Substitutions in an antibody Fv modelled against bovine mannose-binding protein C

Target, the C-type lectin domain of mannose-binding protein C from Bos taurus: VGKKAFFTNGKKMPFNEVKTLCAQFQGRVATPMNAEENRALKDLVTEEAFLGITDQETEGKFVDLTGKGVTYQNWNDGEPNNASPGEHCVTLLSDGTWNDIACSASFLTVCE

Starting antibody Fv: VH: EVQLVQSGAEVKKPGSSVKVSCKASGGNFRYLEISWVRQAPGQGLEWMGGIILLFGTINYAQKFQGRVTITADESTSTAYMELSSLRSEDTAVYYCARDLEHIDIIPDTEASWGQGTLVTVSS VL: NFMLTQPHSVSESPGKTVTISCTRSSGSIGSSYVYWYQQRPGSAPTTVIYRNSNRQSGVPDRFSGSIDSSSNSASLTISGLKTEDEADYYCQSLDSSTEAEVFGGGTKLTVL

Structure prediction before any mutation:
Amino acid sequence: VGKKAFFTNGKKMPFNEVKTLCAQFQGRVATPMNAEENRALKDLVTEEAFLGITDQETEGKFVDLTGKGVTYQNWNDGEPNNASPGEHCVTLLSDGTWNDIACSASFLTVCE
Amino acid sequence: EVQLVQSGAEVKKPGSSVKVSCKASGGNFRYLEISWVRQAPGQGLEWMGGIILLFGTINYAQKFQGRVTITADESTSTAYMELSSLRSEDTAVYYCARDLEHIDIIPDTEASWGQGTLVTVSS
Amino acid sequence: NFMLTQPHSVSESPGKTVTISCTRSSGSIGSSYVYWYQQRPGSAPTTVIYRNSNRQSGVPDRFSGSIDSSSNSASLTISGLKTEDEADYYCQSLDSSTEAEVFGGGTKLTVL
């Protein structure tokens, strides 16, 4: 595709299953790289959705799924917090802001 | 922008079939969601079914289950709707439309409607 | 399975504001996105609002869509009415359990 396509099948699952599903469609978990993409994701999903951003390798250092540090960020006020060990994943909230969360929780699949 | 161009009007006899085409241009066909909607004279819009090419899924309205077949040909970027066992009440304008339910294409996220195909079923 | 109910007709004077309602008979209006279509006589429908409140490109900002969970309805609001707004308007939503689209019965808007 010449530009980025975002898609969702409406299913909620833990992060690792979300990664696997997106790979089955030859894509990856959606990662907004600018405000335009973040707004498009907000407008596409009806519920909180996983983004392709984690700090699983190094706690507190959020990277995309290629391991690169994220330059565009849209954290909710006070996020990410360090109050809950094991919150290594990131979700997109209904207002378009980001929250750190446990990767084992289930959230909406959105792929790119 | 995605444009949808449909095949021309048809006159059919009861008991026969019609196959309407919907050619898409201006986008990546694989990422389109295409619905078929008909409108009988003086009536409202009625959904018949749809196809989501990326997911490989096809859904039909219960009313048309068993009579409607929706297909697509990626090589020609064309979706098809075939309605069989035609009756006079199937006389309608048949539309294809691009849905924006599951897929966005950035930056050009736009819905589209085909121009419509009049199918007249008469003896 | 649900129905979407619209008034059969509405009318209003140029320059005024009209609201067309779309009431869902069962389940929550907020469980699926609502779309609004305009159809002028003799023409194919065009999309004016997608995903509850987003205007299609080229649609004037005097058109707006909204959701009211307390009345279980969606609304299309057209301010600054012009004679060119005279058309039939349809709402539509998805039954997520069947992936079937449901259309409202349509509303004829007359601008007098």

Antibody residues carry the prefix H: (heavy chain) or L: (light chain), and target residues have none. Numbering is sequential along each chain, not by an antibody scheme. All structures and outcomes here are computed, and none rests on a binding measurement.

The site comprises a strand (A5 to T8), helical residues (F25, E36, E37, A40, D43 and L44) and loop residues (K3, K4, N9, V45 and T46). In the starting model, CDR-H3 runs along the strand, with backbone hydrogen bonds from H:H102 to T8, H:D104 to F6 and H:I106 to K4. H:D104 also rests against L44, H:I106 against F6, E36 and A40, and H:P107 against K3. H:L54, H:F55 and H:I103 gather around F7, while H:Y31 meets A5. In the light chain, L:Y33 lies along the stretch from D43 to T46, and L:R51 touches L44. Each mutant is built on and compared with the best design so far, called the template.

H:D104A is predicted to boost binding relative to the starting Fv. Alanine at this CDR-H3 position keeps both the backbone hydrogen bond with F6 and the contact with L44, and nearby H:I106 gains packing against E37. The aspartate makes no salt bridge or side-chain hydrogen bond with the target, so the benefit may come from no longer placing an unpaired charge beside a leucine. This mutant becomes the template.

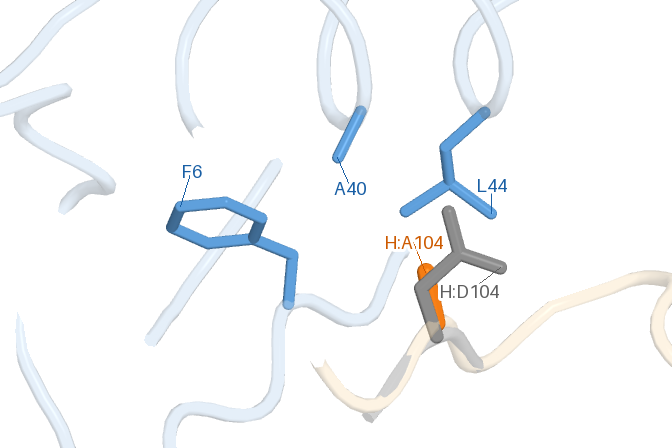
H:D104A with target residues F6, A40 and L44; in the close-ups, the old side chain is gray, the new one orange and the target's residues blue. In every panel, a dashed line is a polar contact in that particular model; the text follows the consensus of the predictions, so the two can differ.

With H:P107G, further along CDR-H3, predicted binding is stronger. In the template the proline no longer holds a steady contact with the target, and glycine only grazes E36. The neighbouring H:I106 gains packing against K4 and loses it against A40. Since glycine allows backbone angles that proline forbids, the loop may be freer to seat that isoleucine favorably. The substitution is carried forward, making the template H:D104A/P107G.

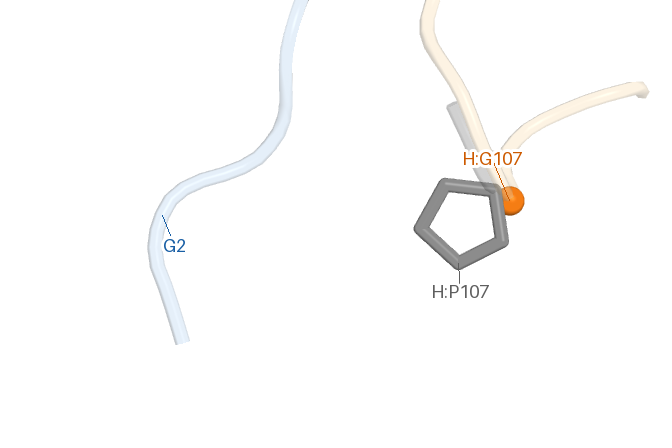
H:P107G, shown with target residue G2.

H:I106H is predicted to destabilize the complex severely. The template's isoleucine lies against K4, F6, E36 and E37. Histidine preserves the backbone hydrogen bond with K4 but packs against E36 alone, and a new contact between H:I105 and A5 does not compensate. A flat, polar ring is probably a poor replacement for a branched hydrocarbon next to F6. The template is unchanged.

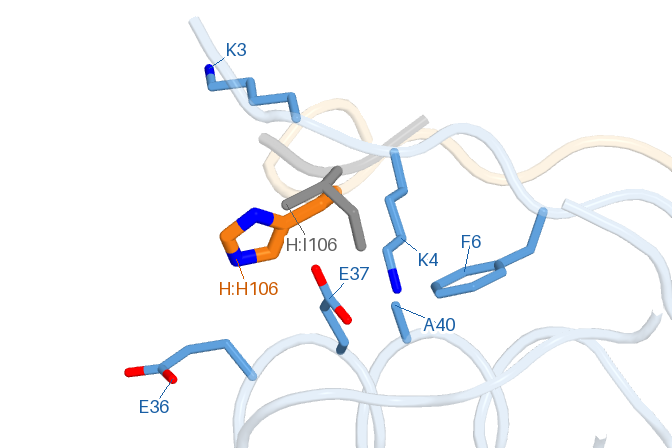
H:I106H among target residues K3, K4, F6, E36, E37 and A40.

Arginine at the same position, H:I106R, makes predicted binding far weaker. It forms salt bridges with E36 and E37, but gives up the packing against K4, F6 and E37 as well as the backbone hydrogen bond with K4. Elsewhere, H:I103 loses its contact with F7, while H:I105 gains one with A5. Complementary charge apparently cannot repay the loss of nonpolar contact and strand pairing, and the mutant is set aside.

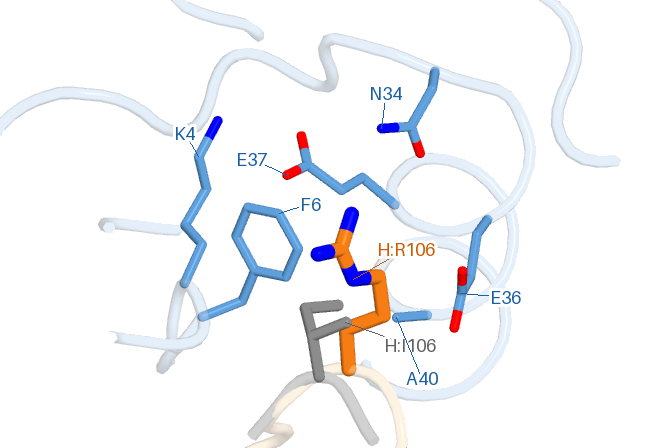
H:I106R with target residues K4, F6, N34, E36, E37 and A40.

L:S31T, in CDR-L1, leaves predicted binding about the same. Serine and threonine alike only brush T46, so the added methyl group seems to find little to engage. A contact appears between H:Y31 and F7 without evident benefit. The template keeps its serine.

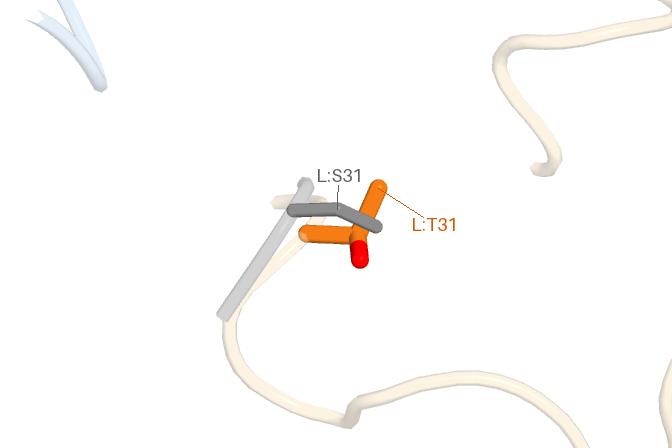
L:S31T, with no target residue near enough to be drawn.

H:H102Q has no appreciable effect on the predicted stability of the complex. The backbone pairing of this CDR-H3 residue with T8 persists, and the glutamine side chain adds a hydrogen bond to the T8 backbone. At the same time, H:F55 loses its packing against T8 and N9. The gain and the loss may cancel, or both may be minor. Histidine is retained.

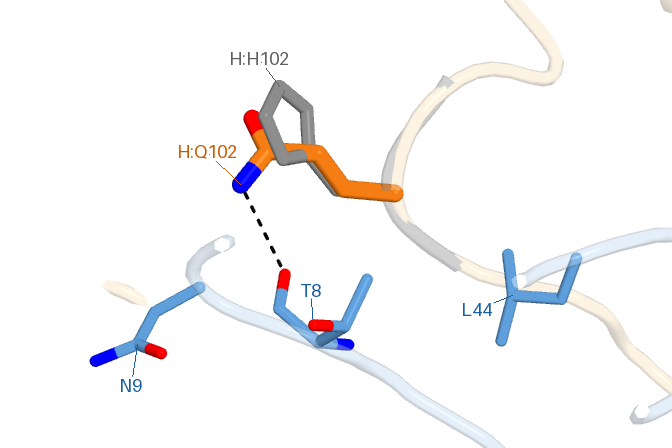
H:H102Q alongside target residues T8, N9 and L44.

H:I106D is predicted to diminish binding greatly. Aspartate maintains the backbone hydrogen bond with K4 and still touches E36, but the packing against K4, F6 and E37 is gone, and its carboxylate sits close to those of E36 and E37. H:I105 again picks up A5. Charge repulsion probably adds to the cost of losing the hydrophobic side chain, and the isoleucine stays.

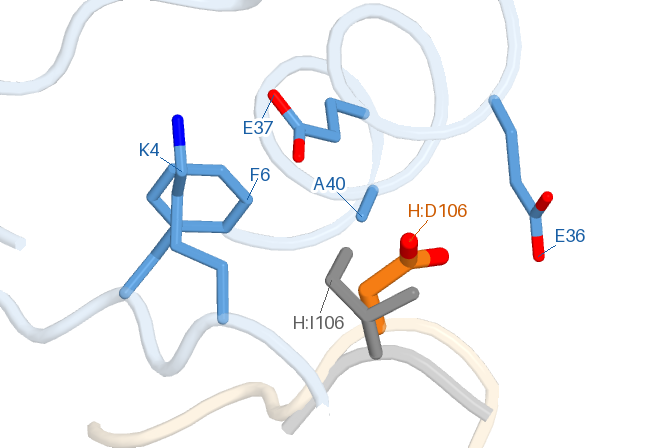
H:I106D and the target's K4, F6, E36, E37 and A40.

L:Y33H, in CDR-L1, is predicted to stabilize the complex. In the template, tyrosine hydrogen-bonds to the backbone of D43, L44 and V45 and lies against L44 and T46. Histidine keeps that packing but bonds only to the backbone of D43, while L:R51 in CDR-L2 gains contact with D43. The smaller ring may let the light chain settle better against this part of the target, although the contacts do not fully explain an advantage that comes with fewer hydrogen bonds. L:Y33H joins H:D104A/P107G in the template.

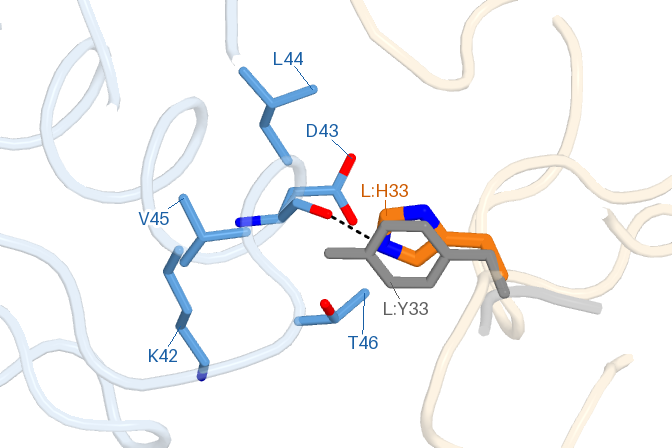
L:Y33H beside target residues K42, D43, L44, V45 and T46.

Predicted binding is essentially unaltered by L:G30R, also in CDR-L1. Glycine makes only glancing contact with T46, and arginine, for all its length and charge, does no more. The side chain probably extends into solvent at the rim of the interface. The substitution is not adopted.

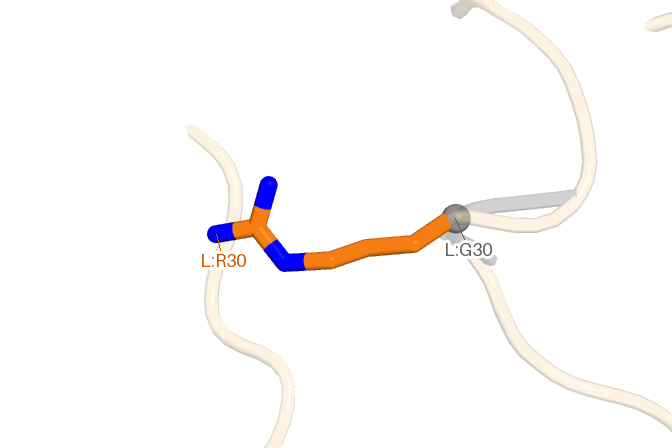
L:G30R, with no target residue within drawing distance.

H:D108L is predicted neither to boost nor to diminish binding. At this CDR-H3 position, neither aspartate nor leucine holds a lasting contact with the target. The contrast with H:D104A suggests that exchanging an acid for a nonpolar residue helps where the side chain lies against the target, and matters little otherwise. The template remains as it is.

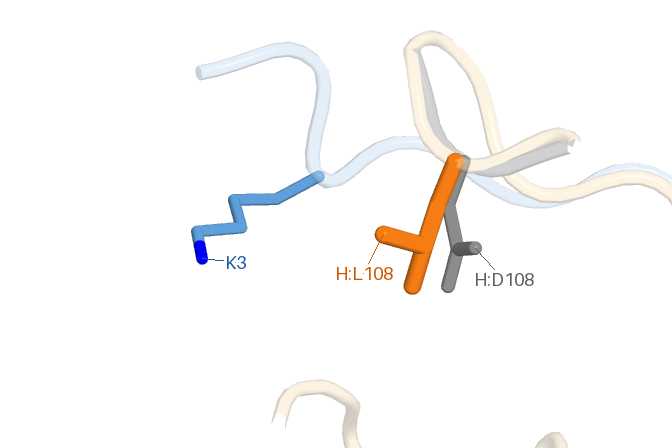
H:D108L, shown with target residue K3.

With H:L100M, earlier in CDR-H3, the modelled complex is about as stable as that of the template. Leucine and methionine both just reach L44. They are similar in size and hydrophobicity, and the more flexible methionine finds no additional contact. Leucine is kept.

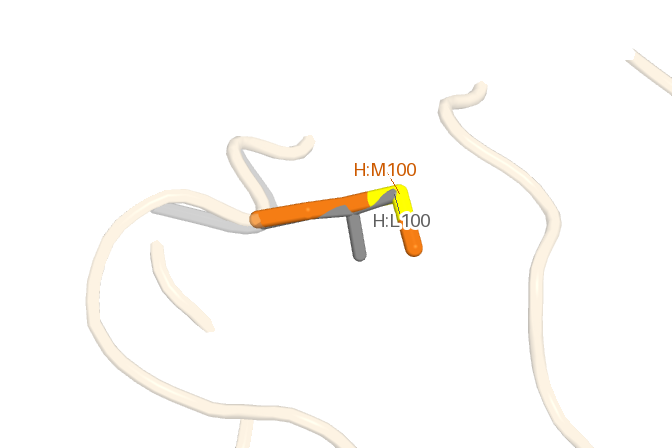
H:L100M, with no target residue close enough to appear.

H:F55E, in CDR-H2, is predicted to diminish binding. Phenylalanine covers a patch formed by F7, T8, N9 and F25. Glutamate still lies against F7 and F25 but loses T8 and N9, and a new contact between H:H102 and F7 does not make up the difference. A carboxylate is costly to strip of water, and the target's aromatic rings probably offer it little in return. The mutant is not carried forward.

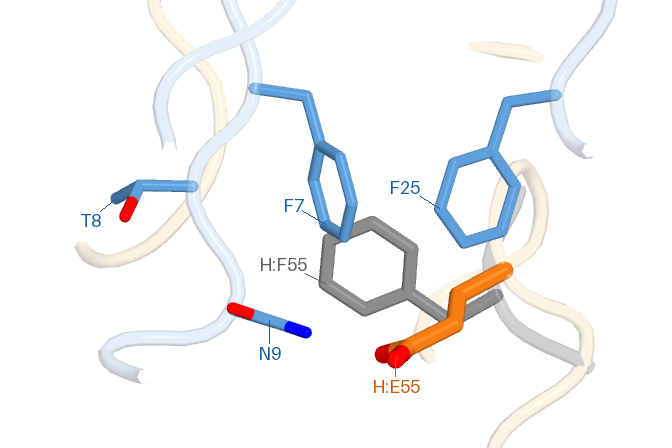
H:F55E with target residues F7, T8, N9 and F25.

Introducing the opposite charge, H:F55K, also gives weaker predicted binding. Lysine merely skims T8, N9 and F25 and no longer packs against F7. Because both charges are unfavorable, the likely cause is the loss of a broad nonpolar ring from a partly aromatic patch, whatever the sign of its replacement. Phenylalanine remains in the template.

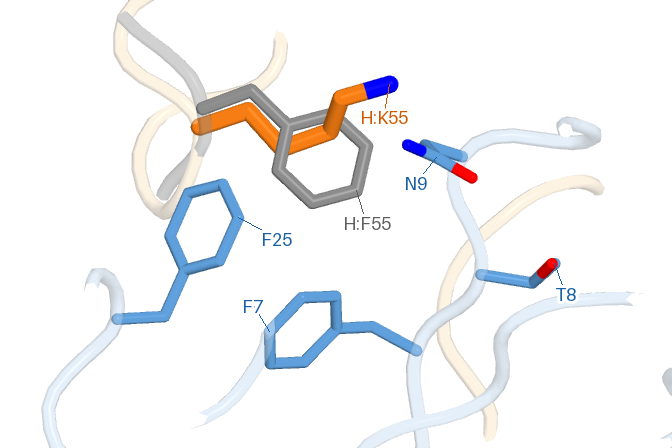
H:F55K and the target's F7, T8, N9 and F25.

H:I106N is predicted to destabilize the complex, though less severely than histidine, arginine or aspartate at this position. Asparagine retains the backbone hydrogen bond with K4 and the contact with E36, but like those residues it loses the packing against K4, F6 and E37. H:I105 gains contact with A5, and L:H33 adds a hydrogen bond to the L44 backbone. Being neutral and close to isoleucine in size may soften the penalty, while the shared loss points to nonpolar packing as what this position needs. The template is retained.

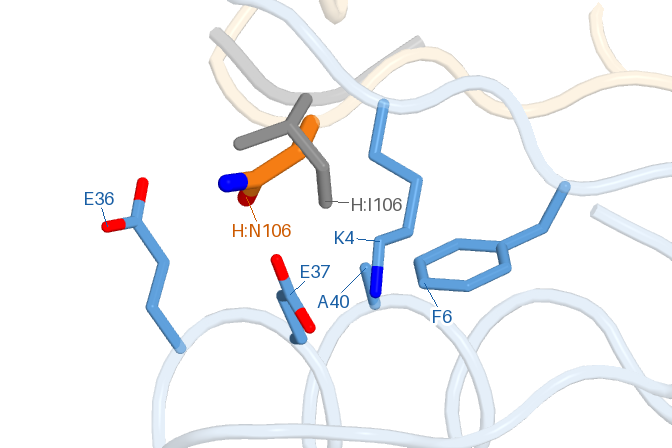
H:I106N among target residues K4, F6, E36, E37 and A40.

With H:A104W, predicted binding is much weaker. Tryptophan keeps the backbone hydrogen bond with F6 and the contact with L44, and additionally reaches A40. New hydrogen bonds also link the L:S31 backbone to T46 and L:H33 to the L44 backbone. However, H:I106 comes away from K4 and F6, and L:R51 from D43. The bulky indole seems to make room for itself at the expense of more valuable packing, so alanine stays.

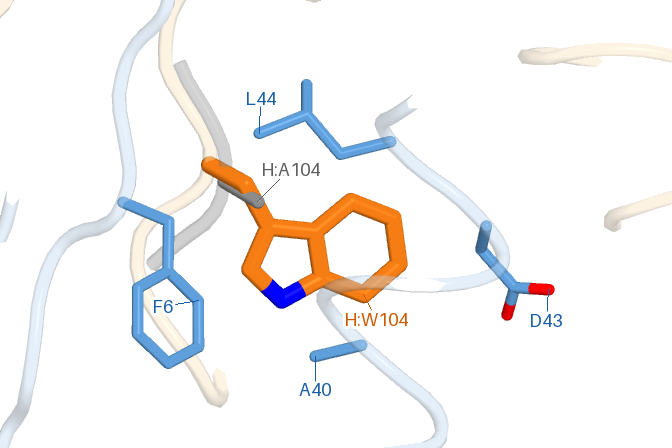
H:A104W with target residues F6, A40, D43 and L44.

L:N54H, in CDR-L2, makes little difference to predicted binding. Asparagine hydrogen-bonds to D43, and histidine preserves this bond while also resting against the same residue. Either side chain appears able to serve as a polar partner for the aspartate, with the extra contact adding little. The template keeps asparagine.

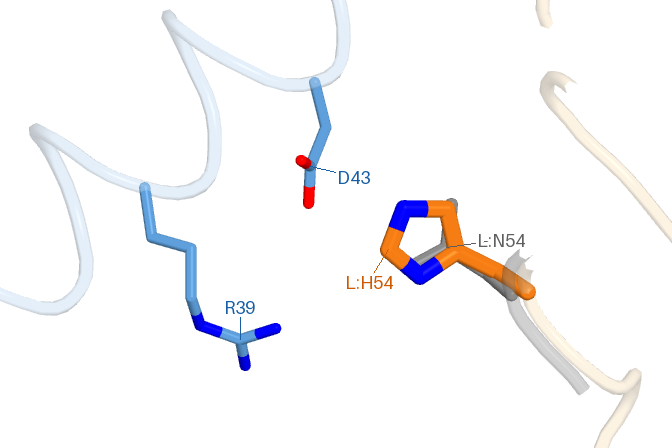
L:N54H beside target residues R39 and D43.

The best design of the series combines H:D104A/P107G with L:Y33H. Its predicted binding is far stronger than that of the starting Fv, and its interface is modelled with confidence.

Its sequence is: VH: EVQLVQSGAEVKKPGSSVKVSCKASGGNFRYLEISWVRQAPGQGLEWMGGIILLFGTINYAQKFQGRVTITADESTSTAYMELSSLRSEDTAVYYCARDLEHIAIIGDTEASWGQGTLVTVSS VL: NFMLTQPHSVSESPGKTVTISCTRSSGSIGSSHVYWYQQRPGSAPTTVIYRNSNRQSGVPDRFSGSIDSSSNSASLTISGLKTEDEADYYCQSLDSSTEAEVFGGGTKLTVL

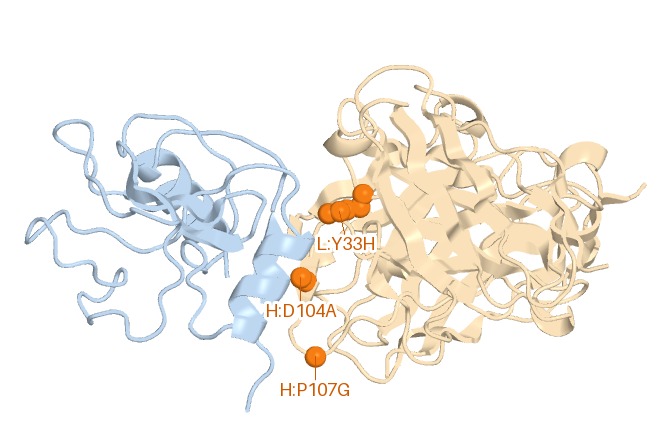
The whole final complex, with the target in pale blue, the antibody in pale orange and the side chains that differ from the start as orange spheres.

Overall, the predictions favor a binder whose CDR-H3 pairs with the target backbone, through H:H102 with T8, H:A104 with F6 and H:I106 with K4, and supports that pairing with well-fitted nonpolar side chains. Isoleucine is preferred at H:106, where it lies against K4, F6, E36 and E37. At H:104, beside L44, small and uncharged alanine fares better than aspartate or tryptophan, and at H:107 flexible glycine is preferred to proline. The patch around F7 and F25 favors phenylalanine at H:55 over either charge, with H:L54 and H:I103 also covering F7.

On the light chain, the models favor histidine over tyrosine at L:33, against D43, L44 and T46. In the final design, D43 also takes a salt bridge from L:R51 and a hydrogen bond from L:N54, for which histidine serves about as well. The substitutions tried at L:30, L:31, H:100, H:102 and H:108 are tolerated but bring no predicted gain. The predictions argue against polar or charged residues at H:106, even one that complements the nearby glutamates, against charge at H:55, and against an acid or a bulky ring at H:104.